Mutating a nanobody against ClpS

The target is the bacterial ATP-dependent Clp protease adapter protein ClpS: MSSCTSCEVKDQTNTAQLPEWGKRYKVILLNDDVTTMDFVVMILLDVFLKSFDDAVELMFQIHYEGMGIAGVYVKEIAEAKQEQVRQLAAAAGFPLRCTLMQE

The starting binder is a nanobody, numbered sequentially along its chain: QVQLVESGGGLVQAGGSLRLSCAASGRTDNIIILGWFRQAPGKERDIVAAILGSLGTSYYADSVKGRFTISRDNAKNTVYLQMNSLKPEDTAVYYCNALRYLPGERSYENSWGQGTQVTVSS

In silico complex, binder last:
Amino acid sequence: MSSCTSCEVKDQTNTAQLPEWGKRYKVILLNDDVTTMDFVVMILLDVFLKSFDDAVELMFQIHYEGMGIAGVYVKEIAEAKQEQVRQLAAAAGFPLRCTLMQE
Amino acid sequence: QVQLVESGGGLVQAGGSLRLSCAASGRTDNIIILGWFRQAPGKERDIVAAILGSLGTSYYADSVKGRFTISRDNAKNTVYLQMNSLKPEDTAVYYCNALRYLPGERSYENSWGQGTQVTVSS
């Protein structure tokens, strides 16, 4: 049975690295012929926290223009959003693609 | 085209409840959004609640979460809005809305009901 005698790190070795300053990443959703429109709206509402009107408008943009920028975040957050989309799409059986592009 | 017939509006005292109904008929396939909007005097029409297509996921505006419930009776092609704990600021004309995708034309059909007045007195 393991135990932790001290989990506090004193001011010595590990300095938390700040997120890479100034670098932002666009999280881009790509249109495809299988993923349903209501699923895209759900992603935009739940993962990207868009307002309802903005989610619907962006879903149409993705459909008509082939892609849309779902949000812009620092690298770690953008990667987390990309992974959330991947997991939700896979669970629903959809091939929805989400890519990152440095701003 | 989708035809939407609303019912259930009226006058109610604050704290009371109302249930709105919207019966959908005509071409009801490929509806991607089915829900309720409202428009108070001097304000723009705002989303209240919606059911997202075949997934059945419900969306609620923050102002109504926990008080309003949207549901669908697939056998009757009817969507309901149960409104509990009503407040005077809920006073508005409530509109049923259906957004339907037309796959052969890559276009959308946006259908609205005539609206039903809900008035909440203090």
């Amino acid at each position: 049975m393991s135990s932790c005698t001290s989990c506090e790190v004193k001011d010595q070795t590990n300095t938390a690295q700040l997120p890479e300053w100034g670098k932002r990443y666009k999280v881009i959703l790509l249109n495809d012929d299988v993923t349903t429109m209501d699923f895209v709206v759900m992603i935009l509402l739940d993962v990207f926290l868009k307002s309802f009107d903005d989610a619907v408008e962006l879903m149409f943009q993705i459909h008509y223009e082939g892609m849309g920028i779902a949000g812009v975040y620092v690298k770690e957050i953008a990667e987390a959003k990309q992974e959330q989309v991947r997991q939700l799409a896979a669970a629903a059986g959809f091939p929805l693609r989400c890519t990152l592009m440095q701003e | 085209q989708v035809q939407l017939v609303e019912s259930g509006g009226g006058l109610v005292q604050a704290g009371g409840s109302l249930r709105l109904s919207c019966a959908a008929s005509g071409r009801t396939d490929n509806i991607i959004i089915l829900g309720w909007f409202r428009q108070a005097p001097g304000k723009e029409r705002d989303i209240v609640a919606a059911i997202l297509g075949s997934l059945g996921t419900s969306y609620y505006a923050d102002s109504v979460k926990g008080r309003f419930t949207i549901s669908r009776d697939n056998a009757k092609n009817t969507v309901y809005l149960q409104m509990n704990s009503l407040k005077p600021e809920d006073t508005a004309v409530y509109y049923c809305n259906a957004l339907r995708y037309l796959p052969g034309e890559r276009s959308y059909e946006n259908s609205w009901g005539q609206g039903t007045q809900v008035t909440v007195s203090s």

All structures and binding outcomes here come from computation, and none has been measured.

The starting design serves as the reference, and its Leu52, in CDR2, rests against the target's Met42. Does arginine in place of Leu52 help or harm binding? It harms predicted binding, and the variant has no reliable placement on ClpS. A long, charged side chain is probably a poor partner for nonpolar methionine.

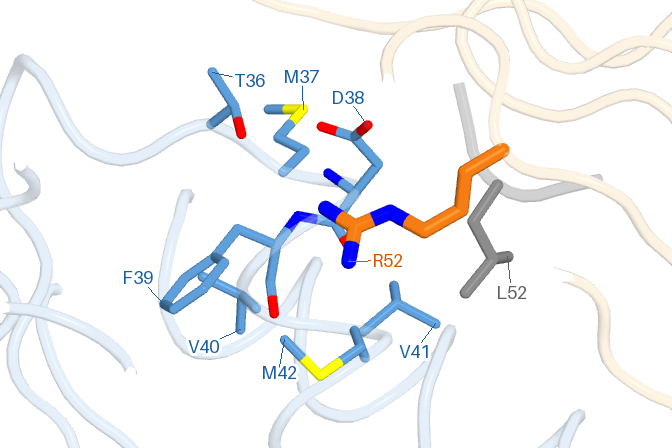
Arginine (orange) in place of binder Leu52 (gray), overlaid on the reference pose, with target residues including Asp38 and Met42 in blue. Here and below, any dashes link polar atoms that lie close in one sampled model; the text counts only contacts that most of the models share.

The binder's Ile33, in CDR1, touches the target's Phe52. What does arginine in place of Ile33 do to target engagement? Engagement is expected to weaken, and no clear binding geometry emerges. Several hydrophobic binder residues gather around that phenylalanine, so burying a charge among them is likely to be costly.

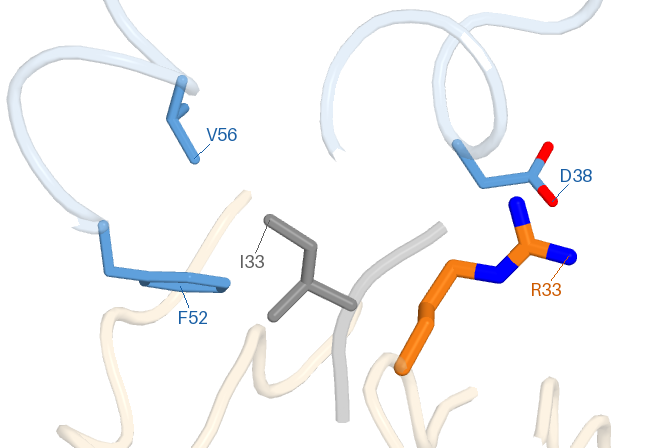
Arginine in place of binder Ile33, with target Asp38, Phe52 and Val56.

How does threonine in place of Leu52, the binder's contact with target Met42, affect binding? It impairs predicted binding and leaves the new contacts uncertain. Threonine is shorter and more polar than leucine, and may cover the methionine less well.

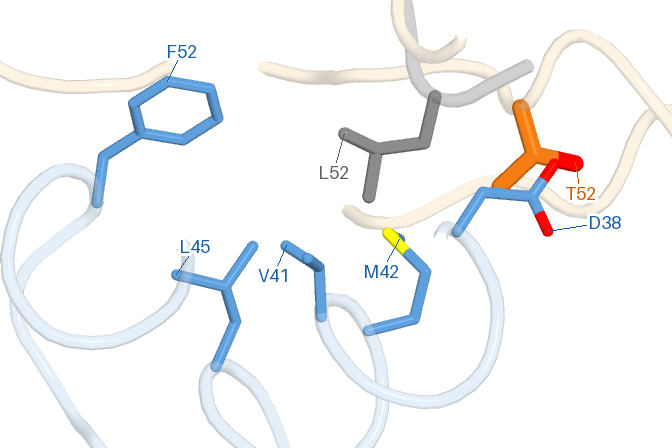
Threonine in place of binder Leu52, with target Asp38, Val41 and Met42.

In CDR1, the binder's Ile32 lies against the target's Met37. Does glutamate in place of Ile32 make a better binder than the reference? No, it is predicted to be a poorer one, with no dependable model of the complex. A carboxylate prefers water or polar partners, so it presumably cannot replace a hydrophobic contact.

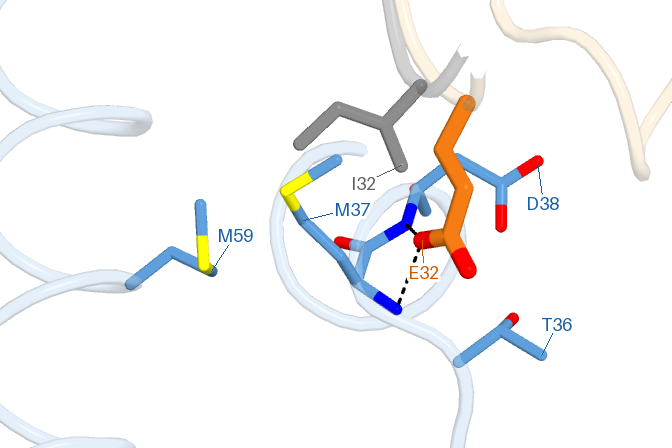
Glutamate in place of binder Ile32, with target Met37, Asp38 and Met59.

The binder's Leu55, in CDR2, sits against the target's Asp38 and Phe39. Is the binder stronger or weaker with tyrosine in place of Leu55? It is computed to be weaker, and its position on the target is unresolved. Although aromatic rings can pair well, tyrosine may be too bulky or rigid for this spot.

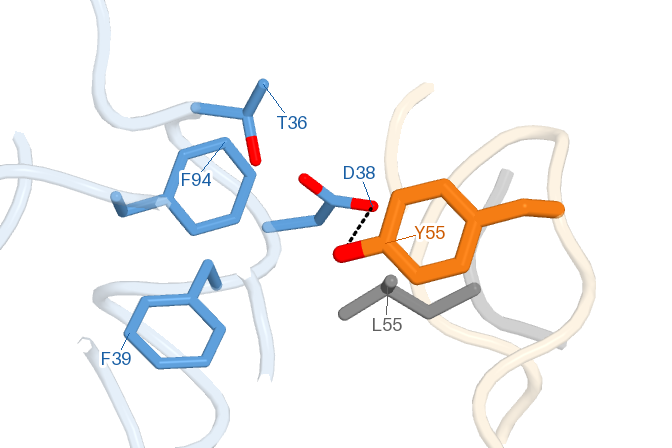
Tyrosine in place of binder Leu55, with target Asp38, Phe39 and Phe94.

Is it a help or a harm to put valine in place of Ile32, where the binder meets target Met37? The prediction is harm, with no trustworthy bound arrangement. Valine is just one carbon smaller, which suggests that this contact depends on reach as well as nonpolar character.

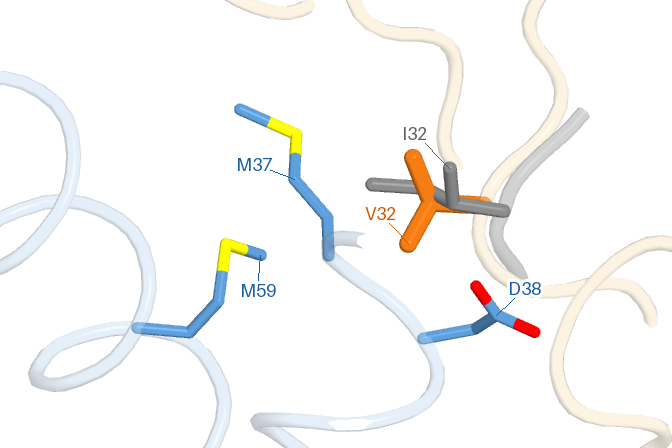
Valine in place of binder Ile32, with target Met37, Asp38 and Met59.

In CDR3, the binder's Tyr101 touches the target's Met37 and His63 and hydrogen bonds to that histidine. What follows for engagement with leucine in place of Tyr101? Modelled engagement weakens, and the new contacts cannot be assigned. Leucine has neither the flat ring nor the hydroxyl, and either loss could be responsible.

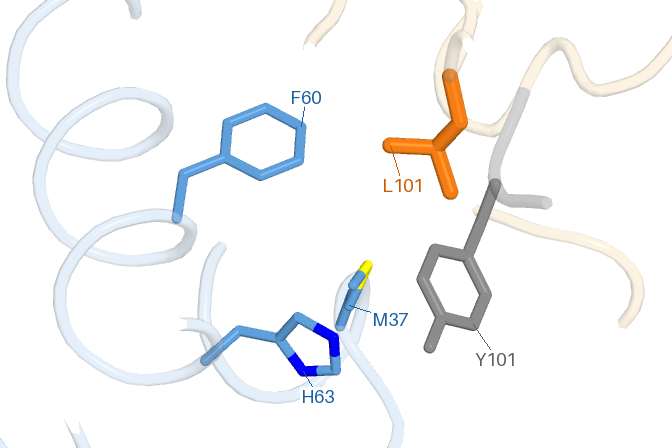
Leucine in place of binder Tyr101, with target Met37, Phe60 and His63.

What happens to binding with leucine in place of Ile33, the binder's CDR1 contact with target Phe52? Predicted binding suffers, and the complex is poorly defined. The two residues have the same atoms but branch differently, so shape seems to matter here.

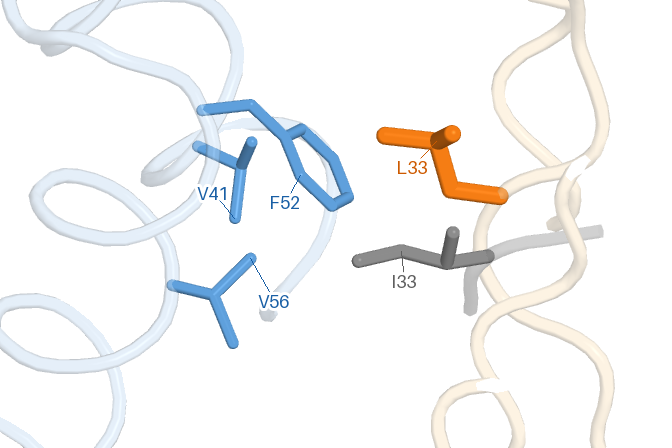
Leucine in place of binder Ile33, with target Val41, Phe52 and Val56.

This round puts methionine in place of the binder's Leu55, which touches target Asp38 and Phe39. Is that a better binder than the reference? No, they are predicted to be on par. Methionine still lies against Phe39 and has a backbone hydrogen bond to Asp38. Its flexible chain probably adapts where tyrosine's ring cannot, but the reference keeps leucine.

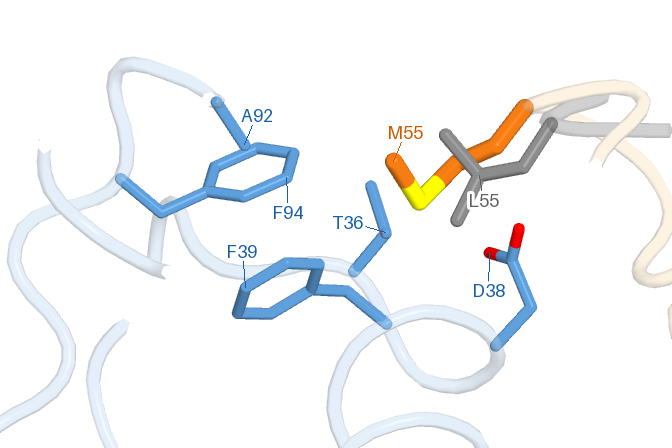
Methionine in place of binder Leu55, with target Asp38, Phe39 and Phe94.

The binder's Tyr101 contacts target Met37 and His63, with a hydrogen bond to the latter. Does arginine in place of Tyr101 give a stronger binder or a weaker one? It gives a weaker one in the prediction, without a convincing fit to ClpS. Arginine can donate hydrogen bonds, but like leucine it may be unable to reproduce the aromatic ring's packing.

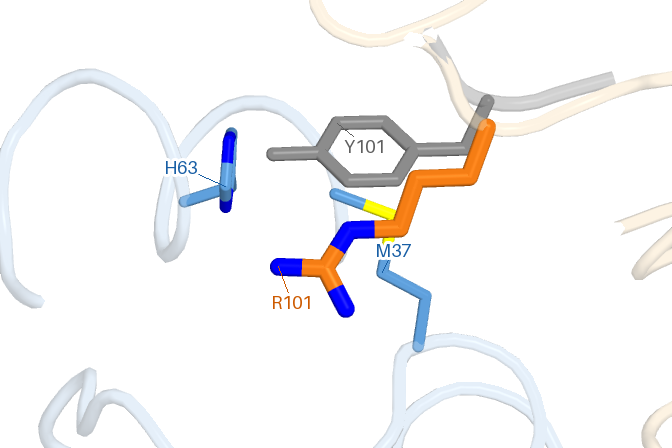
Arginine in place of binder Tyr101, overlaid on the reference pose, with target Met37 and His63.

In CDR2, the binder's Tyr59 leans on the target's Leu45 and Phe52. Does lysine in place of Tyr59 help or hurt? It hurts computed binding, and where the binder sits becomes uncertain. A slender chain with a charged tip probably covers this hydrophobic patch less well than a broad ring.

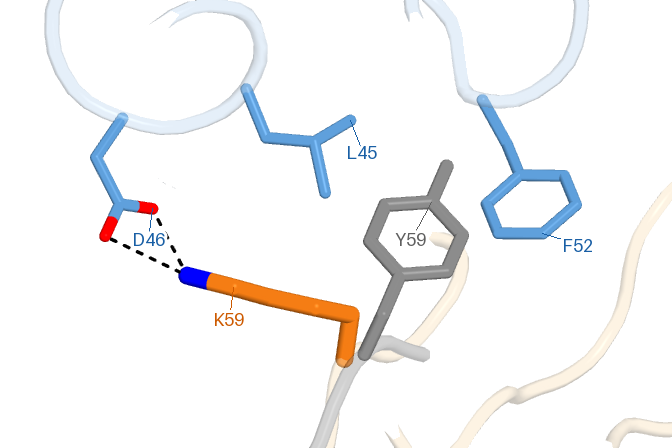
Lysine in place of binder Tyr59, with target Leu45, Asp46 and Phe52.

The binder's Tyr108, in CDR3, meets the target's Phe60. How should engagement change with tryptophan in place of Tyr108? It is expected to weaken, and no reliable complex is found. The larger ring system may fit awkwardly, though there are no contacts to confirm this.

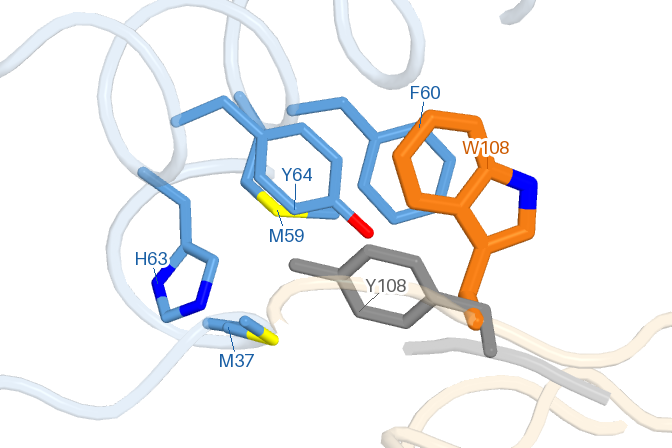
Tryptophan in place of binder Tyr108, overlaid on the reference pose, with target Phe60, His63 and Tyr64.

The binder's Ser54, in CDR2, has a backbone hydrogen bond to target Asp38. What does threonine in place of Ser54 do to binding? It has essentially no predicted effect. The backbone bond persists, threonine adds a hydrogen bond to Asp38, and binder Ile33 picks up target Val41. The similar hydroxyl side chain seems to be tolerated, but the added contacts bring no evident benefit, and serine stays.

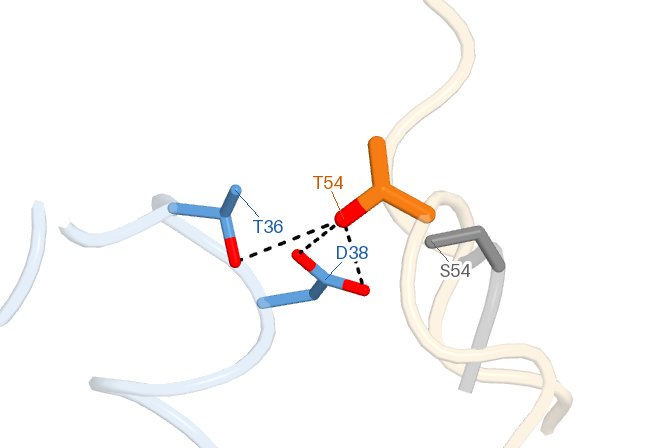
Threonine in place of binder Ser54, with target Thr36 and Asp38.

With isoleucine in place of Leu52, which rests on target Met42, does the binder outdo the reference? No, it is modelled as a poorer binder whose orientation is unclear. Size and hydrophobicity hardly change, so branching closer to the backbone probably spoils the fit.

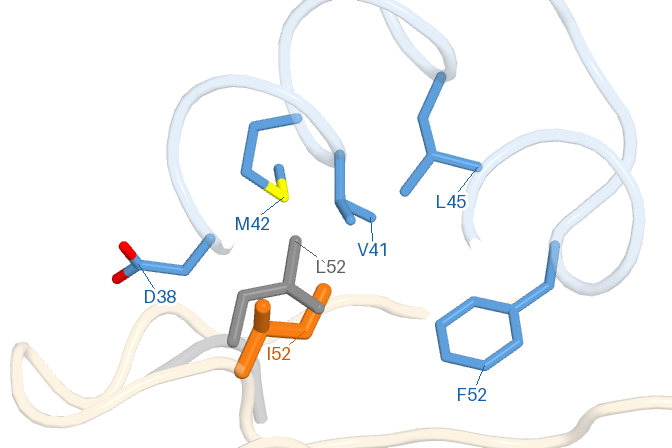
Isoleucine in place of binder Leu52, with target Val41, Met42 and Leu45.

At that same contact with target Met42, is the binder stronger or weaker with asparagine in place of Leu52? It is predicted to be weaker, with no well-defined interface. Asparagine resembles leucine in outline but is polar. Taken with the other mutations here, this suggests a need for both leucine's shape and its nonpolar surface.

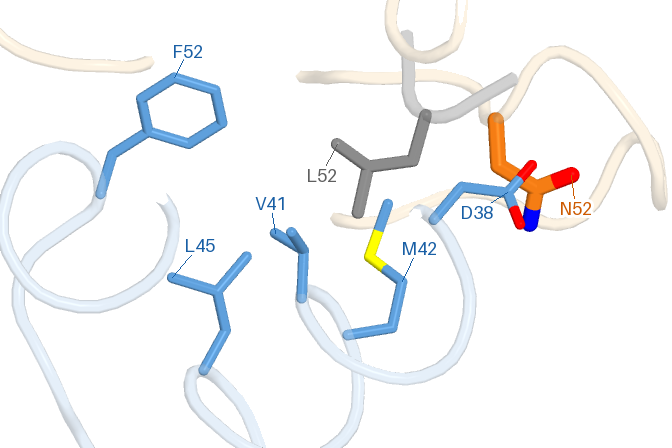
Asparagine in place of binder Leu52, with target Asp38, Val41 and Met42.

Does histidine in place of the binder's Ile33, a neighbour of target Phe52, help or harm binding? It harms modelled binding, and the variant cannot be placed with confidence. A flat, polar ring presumably fails to supply isoleucine's compact hydrophobic fit, as arginine and leucine also seem to.

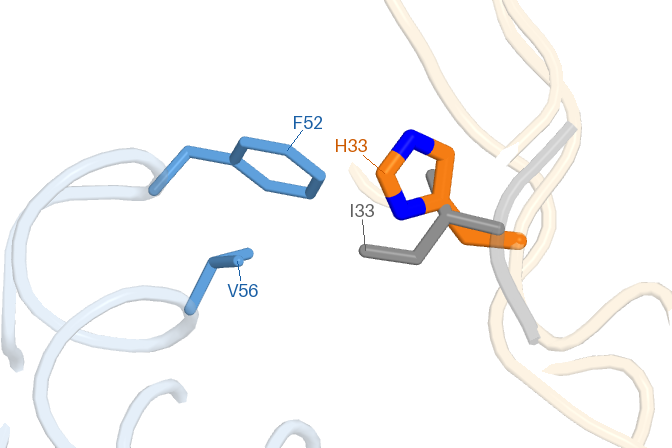
Histidine in place of binder Ile33, overlaid on the reference pose, with target Phe52 and Val56.

The binder's Tyr59 spans target Leu45 and Phe52. What is the consequence for engagement of serine in place of Tyr59? Predicted engagement falls, and the bound structure is in doubt. Serine keeps a hydroxyl but, like lysine, lacks the ring, which points to lost packing as the cause.

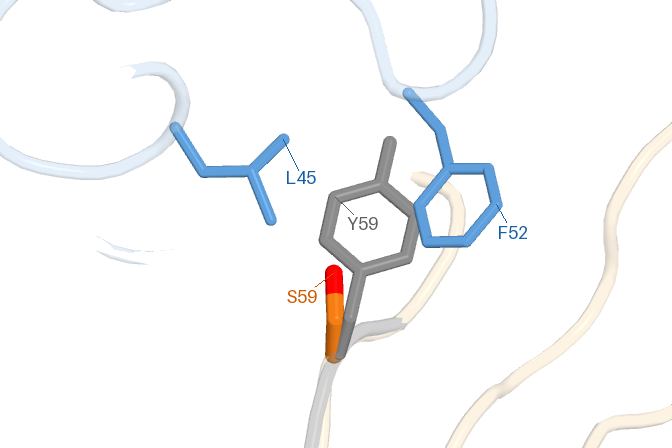
Serine in place of binder Tyr59, overlaid on the reference pose, with target Leu45 and Phe52.

How does binding respond to arginine in place of Tyr108, the binder residue lying against target Phe60? Predicted binding improves greatly, and this variant becomes the reference. Arg108 keeps the Phe60 contact and forms a salt bridge with target Glu57. Elsewhere, binder Ile33 reaches target Val41, and binder Gly53 gains a backbone hydrogen bond to target Asp38. Arginine probably suits this spot because it can lie along an aromatic ring while pairing with a nearby negative charge, a combination neither tyrosine nor tryptophan offers.

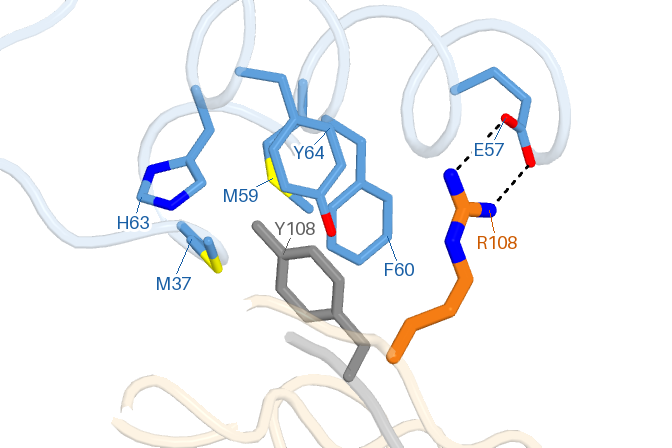
Arginine in place of binder Tyr108, with target Glu57, Phe60 and Tyr64.

In the reference carrying Arg108, Gly53 of CDR2 has a backbone hydrogen bond to target Asp38. Does valine in place of Gly53 make a better binder? Yes, it is predicted to bind better, and the mutation is kept. The backbone bond remains, and binder Leu52 now also touches Asp38. Valine gains no contact of its own, so the contacts explain little. It may restrict the loop, which glycine leaves flexible, to a shape that fits the target.

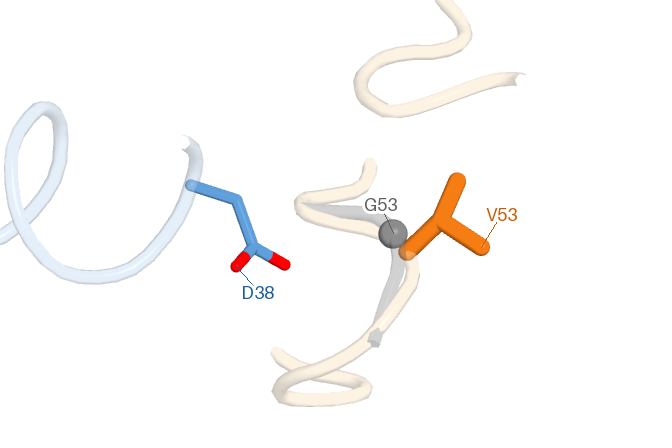
Valine in place of binder Gly53, with target Asp38.

The best design overall combines arginine in place of Tyr108 with valine in place of Gly53. It is predicted to bind far better than the starting nanobody, and its interface is modelled with confidence.

Its sequence is: QVQLVESGGGLVQAGGSLRLSCAASGRTDNIIILGWFRQAPGKERDIVAAILVSLGTSYYADSVKGRFTISRDNAKNTVYLQMNSLKPEDTAVYYCNALRYLPGERSRENSWGQGTQVTVSS

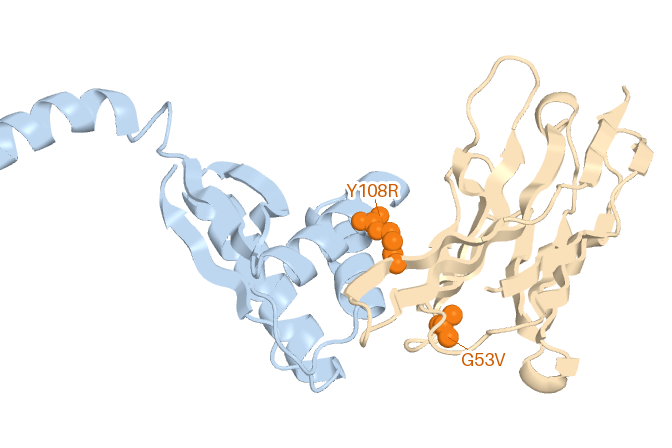
The whole final complex, with the target in pale blue, the binder in pale orange, and the binder's changed side chains, Val53 and Arg108, as orange spheres.

The predictions favor a binder that closely fits the hydrophobic side chains on the helices of ClpS. The target's Phe52 is surrounded by binder Ile33, Ala50 and Tyr59 and the framework residues Phe37 and Ile47, while binder Ile32 covers target Met37 and binder Leu52 covers target Met42. Among the residues tried, the preferences are isoleucine at binder positions 32 and 33, leucine at 52, and tyrosine at 59 and 101. In the final model, Tyr101 contacts target Met37, Phe60, His63 and Tyr64 and hydrogen bonds to the histidine.

The predictions also favor partners for the target's acidic residues. Target Asp38 hydrogen bonds with binder positions 53 to 55, where valine is preferred to glycine at 53, serine or threonine serves at 54, and leucine or methionine serves at 55. Target Glu57 and Phe60 together are best met by arginine at binder position 108, the source of the largest predicted gain.

The changes to avoid in the binder, by these predictions, are charged or polar replacements at 32, 33 and 52, loss of the rings at 59 and 101, and bulkier aromatic residues at 55 and 108. Even exchanges among leucine, isoleucine and valine can lower predicted binding, so a similar side chain should not be assumed to fit.